On one strand of this target, a bulky phenylalanine faces outward, with a tyrosine and a second phenylalanine nearby. A nanobody can press its own side chains against that greasy patch, but acidic residues border it, so both shape and charge matter. The target is a DUF3575 domain-containing protein from Bacteroidota. Every structure and every outcome below was computed, by predicting the complex and scoring its interface; none was measured.

Target sequence: MKNFFLITLFSLLSFTVFAQSNVRLGYQGVFYPHIGETFFGPNASVEANMGNHFSLNLNIGYLKDHQVIAVNSDIITRSLKFEPEIRFFPRQGLKGFFVGARMSYSNFSSVLKQGNERVSFPTPGEDSVFGFGGVLGFQANFTEHLMLSTSVGLGVESENGEAMPSLTIGMGYRF
Starting nanobody: DVQLVESGGGLVQPGGSLRLSCAASESLLSFIPMAWYRQGPGEQRELVAVILPGGGTNYADSVKGRFTISRDNAKNMVYLLMSNLRPEDTAVYYCNRNRNAPWGQGTQVTVSS

Predicted complex (target, then binder):
């Protein structure tokens, strides 16, 4: 079992080396209009060509929200996001405008910070949320290998029927 | 934004109990903390209790052991059970998710003989 998992994982990672592909580092934000809070943080993505006009993009993001609840008392909520996305590029070569369909899996956790101390709780403050949405974006090649990807999205999550806008940007290396 | 309506306040004698309720106009997100605050006459608003995602709680020293915060996300409710009330607990009580979010009207609790 472990060998099959590792072989499958290695095959997926190797996919980026043998197809037209790129890897990126960047930042993303998700705005929750329901509560007026924005989660923002760094991300890392890989994208592989699935056909002349289609790609698969896999993104991992680590987003935070910071809430002041009293003088010297803050709550920091973290969101670890895994976001598979299928993209369609009207032009060939995974460049220019694209539209995409995105799914998300998000794990949330919180800590209370009082002054310089972090207060641990006996009951973990973790929750997992699933979502899906649409994406519009643009990719540009600056050199043979240097590239930029940016997108805006609109999605919903399993706990919240309101549409949540998102922004994603990254720069990386095109193989 | 979520609108929050506090209720359950009233006049009570010292040593008495009250349960405050906070009704949310929309679903409470499970990953967002909730809190109770109070503001006494001529005082600034102070944090009383907080409940984190997953049920972790924290209380101001002045109310530890007497007050209990809880939440019911299925009903979009947050509660504050106040026991062994003292005259110094007299205040308007508010629920909110943080200090900077819009405040409701609150609910008056008066502890007096």
């Amino acid at each position: 079992m472990k060998n099959f998992f590792l072989i499958t994982l290695f095959s997926l990672l190797s996919f980026t080396v043998f197809a037209q592909s790129n890897v990126r580092l960047g930042y993303q934000g998700v705005f929750y209009p329901h509560i007026g809070e924005t989660f923002f943080g760094p991300n890392a993505s890989v994208e592989a060509n699935m056909g002349n006009h289609f790609s698969l993009n896999l993104n991992i993001g680590y987003l935070k929200d910071h809430q002041v609840i009293a003088v010297n008392s803050d709550i920091i909520t973290r969101s670890l996001k895994f976001e598979p996305e299928i993209r369609f590029f009207p032009r060939q070569g995974l460049k220019g405008f694209f539209v995409g369909a995105r799914m998300s899996y998000s794990n949330f956790s919180s800590v209370l910070k009082q002054g310089n101390e972090r207060v641990s709780f006996p009951t973990p403050g973790e929750d997992s949320v699933f979502g899906f949405g649409g994406v519009l974006g643009f990719q540009a090649n600056f050199t043979e290998h240097l590239m930029l990807s940016t997108s805006v999205g609109l999605g919903v999550e399993s706990e919240n029927g309101e549409a949540m806008p998102s922004l994603t940007i990254g720069m990386g290396y095109r193989f | 934004d979520v609108q929050l309506v506090e209720s359950g306040g009233g006049l009570v004698q010292p040593g008495g109990s009250l349960r405050l309720s906070c009704a949310a106009s929309e679903s409470l997100l499970s990953f967002i903390p909730m809190a109770w605050y109070r503001q006494g006459p001529g005082e600034q608003r102070e944090l009383v209790a907080v409940i984190l995602p997953g049920g972790g709680t924290n209380y101001a020293d002045s109310v530890k052991g007497r007050f209990t915060i809880s939440r019911d996300n299925a009903k979009n409710m947050v509660y504050l059970l106040m026991s062994n009330l003292r005259p110094e607990d007299t205040a308007v009580y508010y629920c909110n998710r943080n200090r900077n979010a819009p405040w409701g009207q609150g609910t008056q609790v008066t502890v007096s003989s």

The patch is the target's Phe108, with Tyr32 and Phe39; the acidic neighbors include Glu37, Asp127 and Glu159. Binder residues are numbered straight along the chain, not by an antibody scheme. In the starting model, CDR1 covered the aromatic patch, CDR2 lay near Phe121 and Ser110, and CDR3 ran beside the strand holding Val68. This nanobody was the first template.

The first design carried Phe31Trp/Pro33Ala/Arg97Trp. In CDR1, Phe31 had rested against the target's Tyr32, Phe39 and Phe108, and Pro33 against Gln67 and Ile75. In CDR3, Arg97 had formed a salt bridge with Glu37 and its side chain had bonded to the backbone of Ile35. By the model's reckoning, this variant was a far weaker binder than the template, which stayed in place. The prediction gave no reliable placement, so new contacts could not be read. Losing the positive charge opposite Glu37 may have cost something, but the three swaps came together.

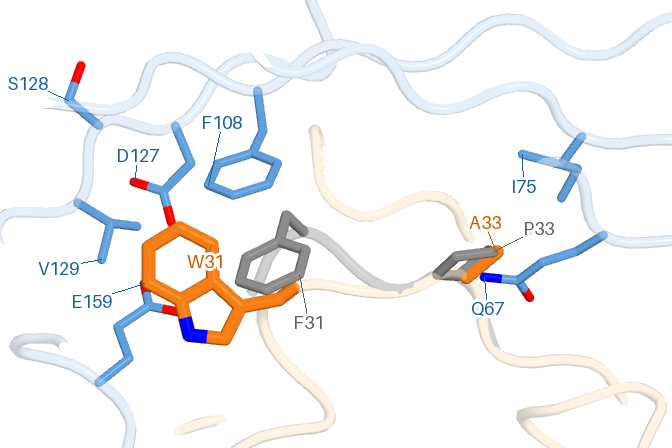
Close-up of Phe31Trp and Pro33Ala laid onto the earlier design's pose, with old side chains gray, new ones orange and target residues, including Gln67, Ile75 and Phe108, blue. Only one of the repeated predictions is pictured each time, with dashes for its possible hydrogen bonds; the description keeps to bonds found in a majority of the models.

A second change was made to the same template: Ser30Arg/Phe31Trp/Gly54Asn. Ser30 had hydrogen-bonded to the target's Asp127 and Glu159, Phe31 had covered the aromatic patch, and Gly54 in CDR2 had only grazed Thr123. The predicted outcome for binding was a decline, and the template was kept. Arg30 gained a salt bridge with Glu159 but lost the bond to Asp127. Trp31 moved to Val129 and Glu159, while the Asn54 side chain bonded to the backbone of Pro122. The new charge pair perhaps did not repay the aromatic contacts left behind, though no single swap can be blamed.

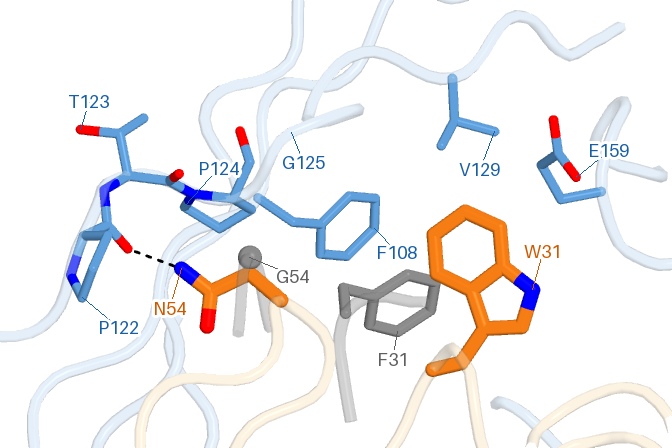
Close-up of Phe31Trp and Gly54Asn, with the target's Phe108, Pro122, Thr123 and Glu159 among the residues drawn.

Next came Phe31Trp/Gly54Asn/Arg97Trp, again on the starting nanobody. The old residues were the patch-covering Phe31, the nearly idle Gly54, and Arg97 with its salt bridge to Glu37. This variant was predicted to bind the target much worse, so the template did not change. The model again failed to settle on a dependable pose. Without one, the contacts cannot explain the drop or divide it among the swaps.

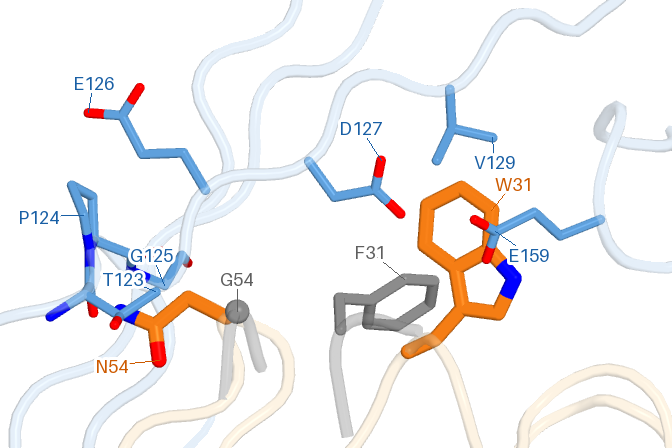
Close-up of Phe31Trp and Gly54Asn laid onto the earlier design's pose, with the target's Thr123, Gly125 and Asp127 among the residues drawn.

The following design was Ser27Thr/Ile32Val/Asn58Arg. Ser27 had bonded to the target's His34 through its own backbone, and Ile32 had lain against Ile35. Asn58, in CDR2, had touched Leu112 and Phe121 and hydrogen-bonded to Gln114. The variant was predicted to bind about as strongly as the template, which was retained. Thr27 and Val32 kept the old contacts. Arg58 held on to Leu112 and Gln114 but exchanged Phe121 for Val119. The level result fits swaps that largely preserved what was there.

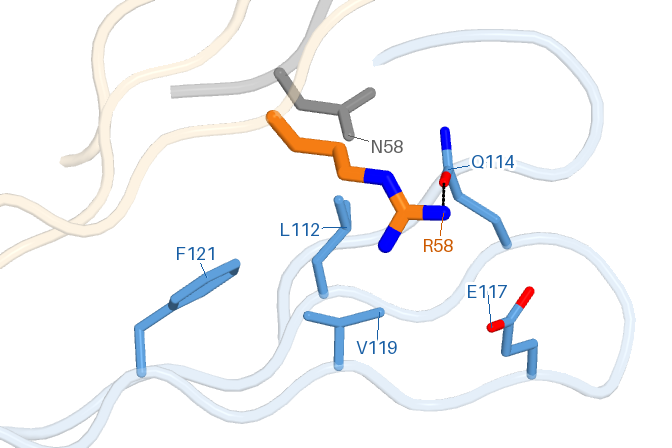
Close-up of Asn58Arg, with the target's Leu112, Gln114, Val119 and Phe121 among the residues drawn.

Pro33Phe/Pro53Ser/Arg97Lys was then built on the starting nanobody. Pro33 had sat against Gln67 and Ile75, Pro53 against Ser110, and Arg97 had paired with Glu37. What happened to predicted binding with this trio was that it went down sharply, and the template stood. No trustworthy interface emerged from the model. Phenylalanine is much bulkier than proline, so crowding at position 33 is one possible cause, but the other two swaps could also have contributed.

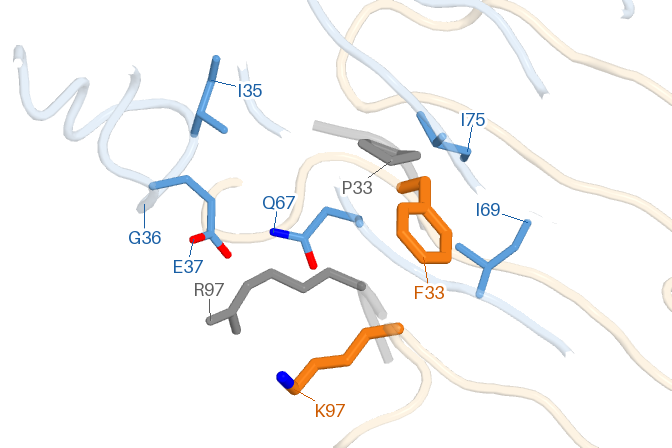
Close-up of Pro33Phe and Arg97Lys, with the target's Ile35, Glu37, Gln67 and Ile75 among the residues drawn.

One swap was next tried alone: Phe31Trp. The phenylalanine had touched the target's Tyr32, Phe39 and Phe108. By the model's reckoning, this variant was about as good a binder as the template, and Phe31 stayed. Trp31 kept all three contacts and added Ile35, while Leu29 lost its own contact with Ile35. The larger ring probably took over a contact that a neighbor had been making, leaving little net change.

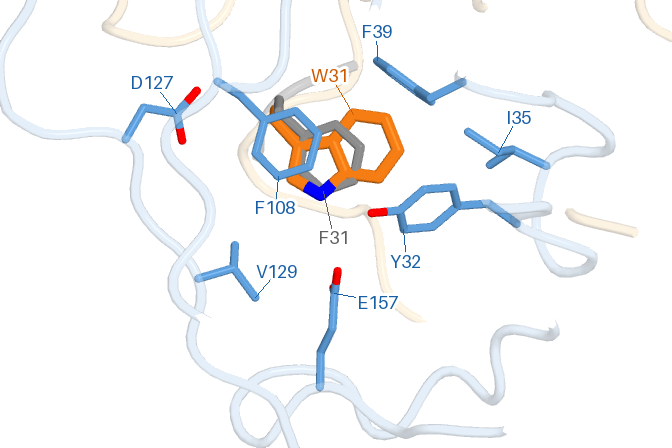
Close-up of Phe31Trp, with the target's Tyr32, Ile35, Phe39 and Phe108 among the residues drawn.

A triple change was made to the starting nanobody: Phe31Trp/Ile32Thr/Arg99Ile. Phe31 covered the aromatic patch and Ile32 touched Ile35. In CDR3, Arg99 paired backbone to backbone with Val68 and lay against Val68, Ile69 and Ala70. The predicted outcome for binding was an improvement, and all three swaps were carried forward in a new template. Trp31 touched Tyr32, Ile35, Phe39 and Phe108, Thr32 merely skimmed Ile35, and Ile99 kept the backbone pairing. An uncharged, greasy side chain plausibly suits the apolar strand beside position 99. Because Phe31Trp alone had been level, the gain likely needed at least one of the other swaps.

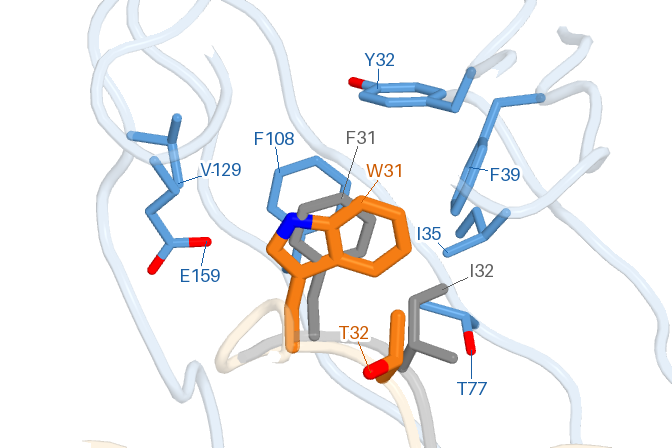
Close-up of Phe31Trp and Ile32Thr, with the target's Tyr32, Ile35, Phe39 and Phe108 among the residues drawn.

On this template, the next design made Leu29Pro/Pro53Leu/Arg97Trp. Leu29 had touched His34, Ile35 and Glu159, and Pro53 had touched Ser110. Arg97 still met Ile35 but no longer showed a salt bridge with Glu37. This variant was predicted to bind the target better, and its three swaps joined the template. Pro29 lay against Tyr32 and Ile35, and Trp97 kept both the contact with Ile35 and the side-chain bond to its backbone. Leu53 reached Phe108, Ser109, Glu126 and Asp127. Its longer greasy side chain may have helped by covering Phe108, though the share of each swap is unknown.

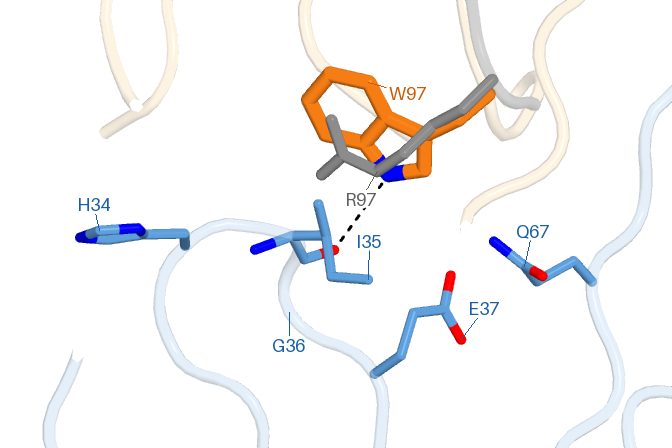
Close-up of Arg97Trp, with the target's His34, Ile35, Glu37 and Gln67 among the residues drawn.

Leu28Met/Pro29Leu/Trp97Ile followed. In the template, Leu28 touched Ile35, Pro29 touched Tyr32 and Ile35, and Trp97 met Ile35 by contact and hydrogen bond. The variant was predicted to bind far less strongly, so the template was unchanged. Met28 had no lasting contact with the target, Leu29 turned to Glu159 and Asn160, and Ile97 only brushed Ile35, Gln67 and Ile69. Isoleucine is smaller than tryptophan and cannot replace its side-chain hydrogen bond, a likely part of the loss.

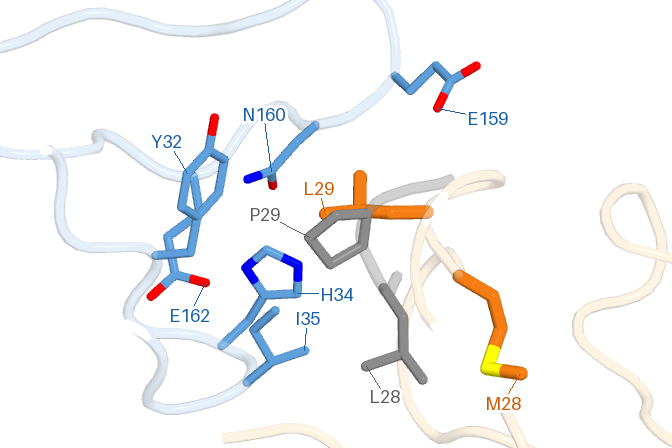
Close-up of Pro29Leu and Leu28Met, with the target's Tyr32, Ile35, Glu159 and Asn160 among the residues drawn.

The next design, Pro29Leu/Trp31Phe/Leu53Ser, altered three template residues at once. Pro29 touched Tyr32 and Ile35; Trp31 spanned Tyr32, Ile35, Phe39 and Phe108; Leu53 covered Phe108, Ser109, Glu126 and Asp127. What happened to predicted binding here was that it went down by a wide margin, and the template remained. The model offered no pose firm enough to interpret. Serine is short and polar, so lost greasy cover over Phe108 may have mattered, but the swaps cannot be separated.

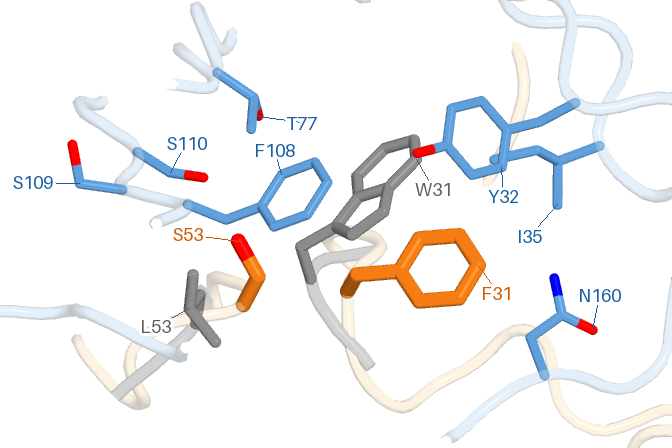
Close-up of Trp31Phe and Leu53Ser laid onto the earlier design's pose, with the target's Tyr32, Ile35, Phe108 and Ser109 among the residues drawn.

Then came Pro29Val/Pro33Asn/Gly54Val. Pro29 met Tyr32 and Ile35, Pro33 met Gln67 and Ile75, and Gly54 hardly reached Gly125. By the model's reckoning, this variant was a far weaker binder than the template, which was kept. Its placement was too uncertain to give new contacts, so the model does not show which swap did the harm.

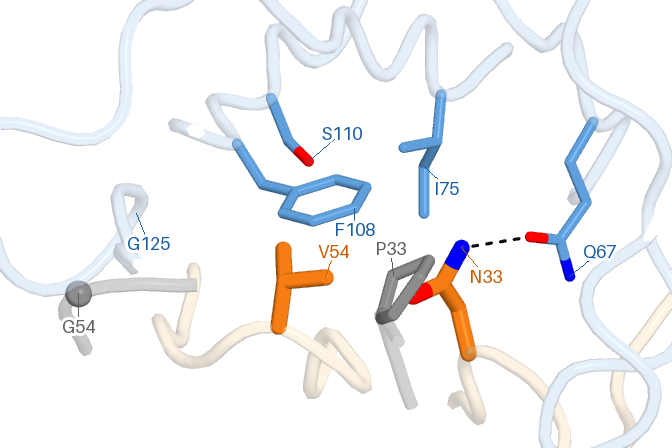
Close-up of Pro33Asn and Gly54Val, with the target's Gln67, Ile75 and Gly125 among the residues drawn.

Another change was made to the template: Trp31Tyr/Thr57Ala/Asn98Gly. Trp31 covered the aromatic patch and Ile35, Thr57 in CDR2 grazed Phe121, and Asn98 in CDR3 hydrogen-bonded to Glu37. The predicted outcome for binding was a decline, and none of the swaps was kept. Tyr31 held Tyr32 and Phe108 and bonded to Glu157, but lost Ile35 and Phe39. Ala57 behaved like the old threonine. Gly98, with no side chain to offer, lost the bond to Glu37, which may account for some of the drop.

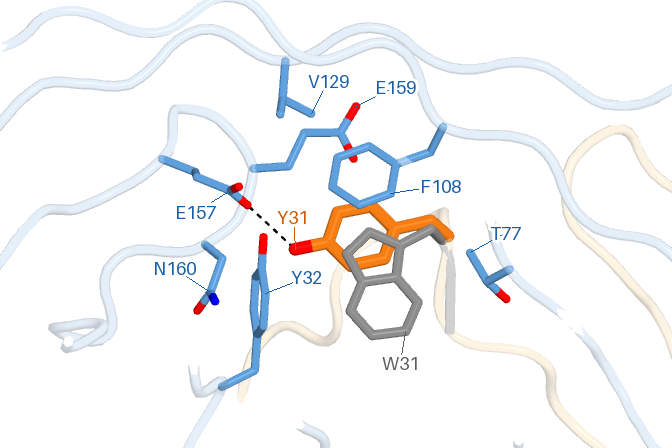
Close-up of Trp31Tyr, with the target's Tyr32, Phe108, Glu157 and Glu159 among the residues drawn.

A single swap came next: Thr32Tyr. The small threonine lay against Ile35. This variant was predicted to bind the target worse, and Thr32 stayed in the template. Tyr32 of the binder actually gained contacts, touching Ile35, Glu37 and Gln67 and hydrogen-bonding to Glu37 and Asp65. Meanwhile, Pro29 lost the target's Tyr32, Trp31 lost Ile35 and Leu52 lost Leu112. The extra bulk probably disturbed its neighbors more than its new bonds repaid.

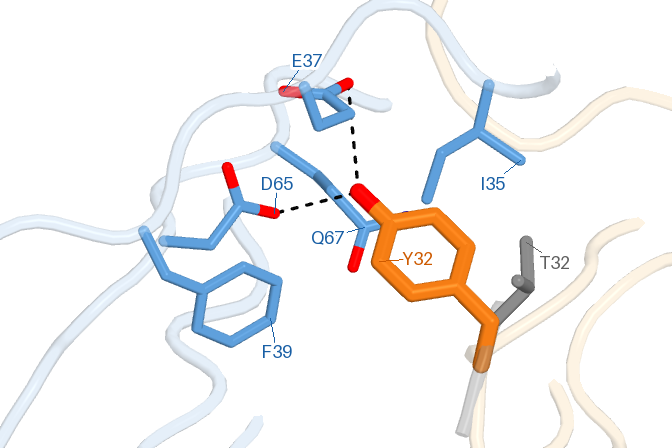
Close-up of Thr32Tyr, with the target's Ile35, Glu37, Asp65 and Gln67 among the residues drawn.

Pro33Ala was also tried alone. The proline touched the target's Gln67 and Ile75. The variant was predicted to be a stronger binder than the template, and Ala33 was carried forward. It kept Ile75 and formed a hydrogen bond to Gln67 through its own backbone. Nearby, Val2 paired backbone to backbone with His34, and Ser30 regained a backbone bond to Glu159. Alanine is smaller and lacks proline's rigid ring, which may have let the loop settle closer.

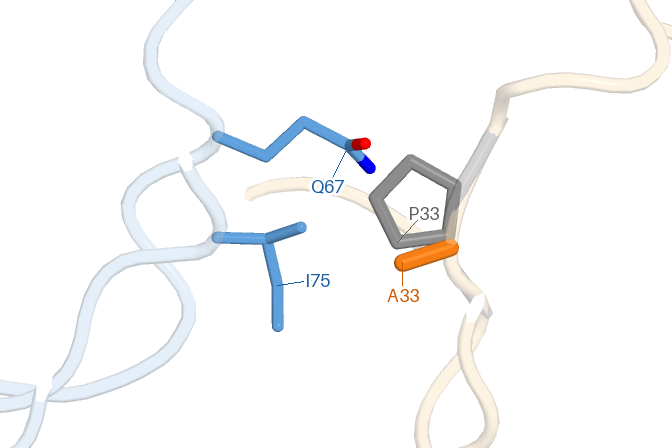
Close-up of Pro33Ala, with the target's Gln67 and Ile75 drawn.

With Ala33 in the template, the next design made Ser30Arg/Leu53Asp/Gly54Lys. Ser30 bonded to Asp127 and Glu159, Leu53 covered Phe108 and the residues from Gly125 to Asp127, and Gly54 grazed Gly125. What happened to predicted binding was that it went down steeply, and the template held. Arg30 formed salt bridges with Asp127 and Glu159, and Lys54 touched Thr123, Gly125 and Asp127. Asp53, however, gave up the greasy contacts and put a negative charge near Asp127. That repulsion is a plausible cost, though the swaps were not tested apart.

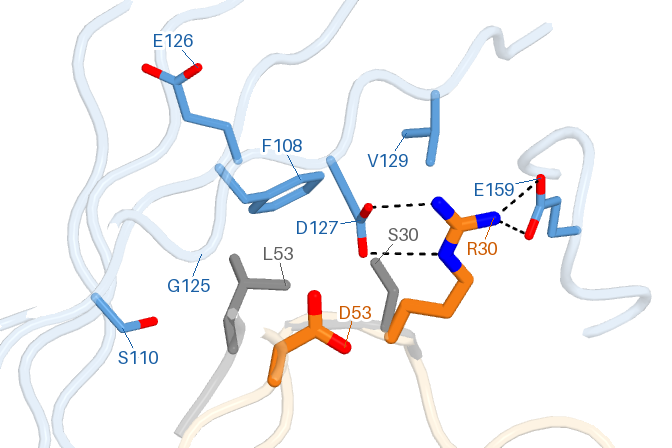
Close-up of Leu53Asp and Ser30Arg, with the target's Phe108, Glu126, Asp127 and Glu159 among the residues drawn.

Ser30Tyr/Thr57Ala/Ile99Glu was made on the same template. Ser30 bonded to Asp127 and Glu159, Thr57 skimmed Phe121, and Ile99 paired with Val68 while lying against Val68, Ile69 and Ala70. By the model's reckoning, this variant was a weaker binder than the template, which kept its residues. Tyr30 only grazed the two acids, and Ala57 still skimmed Phe121. Glu99 kept its backbone pairing but lost Ile69. A charge beside that apolar strand is a likely burden, although the loss at position 30 may also have counted.

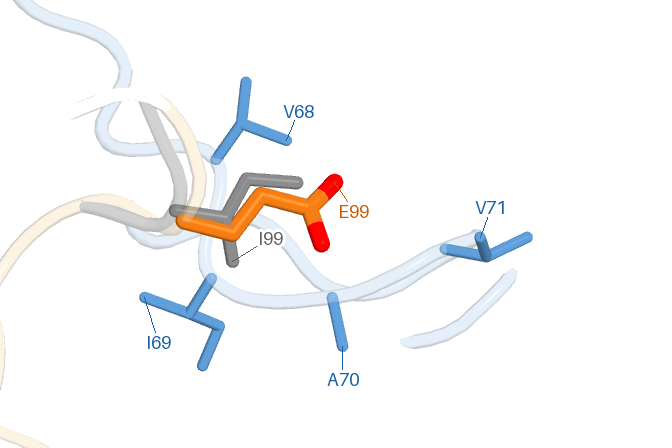
Close-up of Ile99Glu, with the target's Val68, Ile69 and Ala70 among the residues drawn.

The best design was therefore the template with Pro33Ala, which also carried Leu29Pro, Phe31Trp, Ile32Thr, Pro53Leu, Arg97Trp and Arg99Ile. It was predicted to bind far better than the starting nanobody.

Best design: DVQLVESGGGLVQPGGSLRLSCAASESLPSWTAMAWYRQGPGEQRELVAVILLGGGTNYADSVKGRFTISRDNAKNMVYLLMSNLRPEDTAVYYCNWNINAPWGQGTQVTVSS

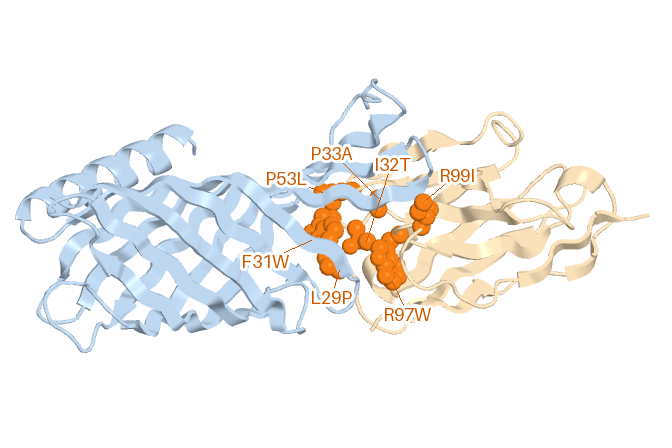
The whole final complex, with the target pale blue, the binder pale orange and the side chains that differ from the start shown as orange spheres.

The predictions favor a binder that covers this target's greasy strands and meets its acids with compact polar groups. Position 31 wants a broad aromatic over Tyr32, Phe39 and Phe108; tryptophan served in the best design, though alone it only matched phenylalanine. Position 53 appears to want a greasy side chain reaching Phe108, since serine and aspartate appeared only in designs that fell far behind. Position 99 suits an apolar residue beside Val68 and Ile69, while its backbone pairs with Val68. At position 97, tryptophan worked beside Ile35 only in the later template, so its value seems to depend on its surroundings.

Small residues are favored at 32 and 33, where tyrosine and proline, respectively, did worse in single swaps. Ser30 is best left to bond with Asp127 and Glu159: arginine and tyrosine there came only in losing groups, even when arginine made salt bridges. Asn98 is probably worth keeping for its bond to Glu37. The things to avoid are added negative charge near Asp127 or the Val68 strand, bulk at 32 and probably at 33, and the assumption that a new contact must be a gain.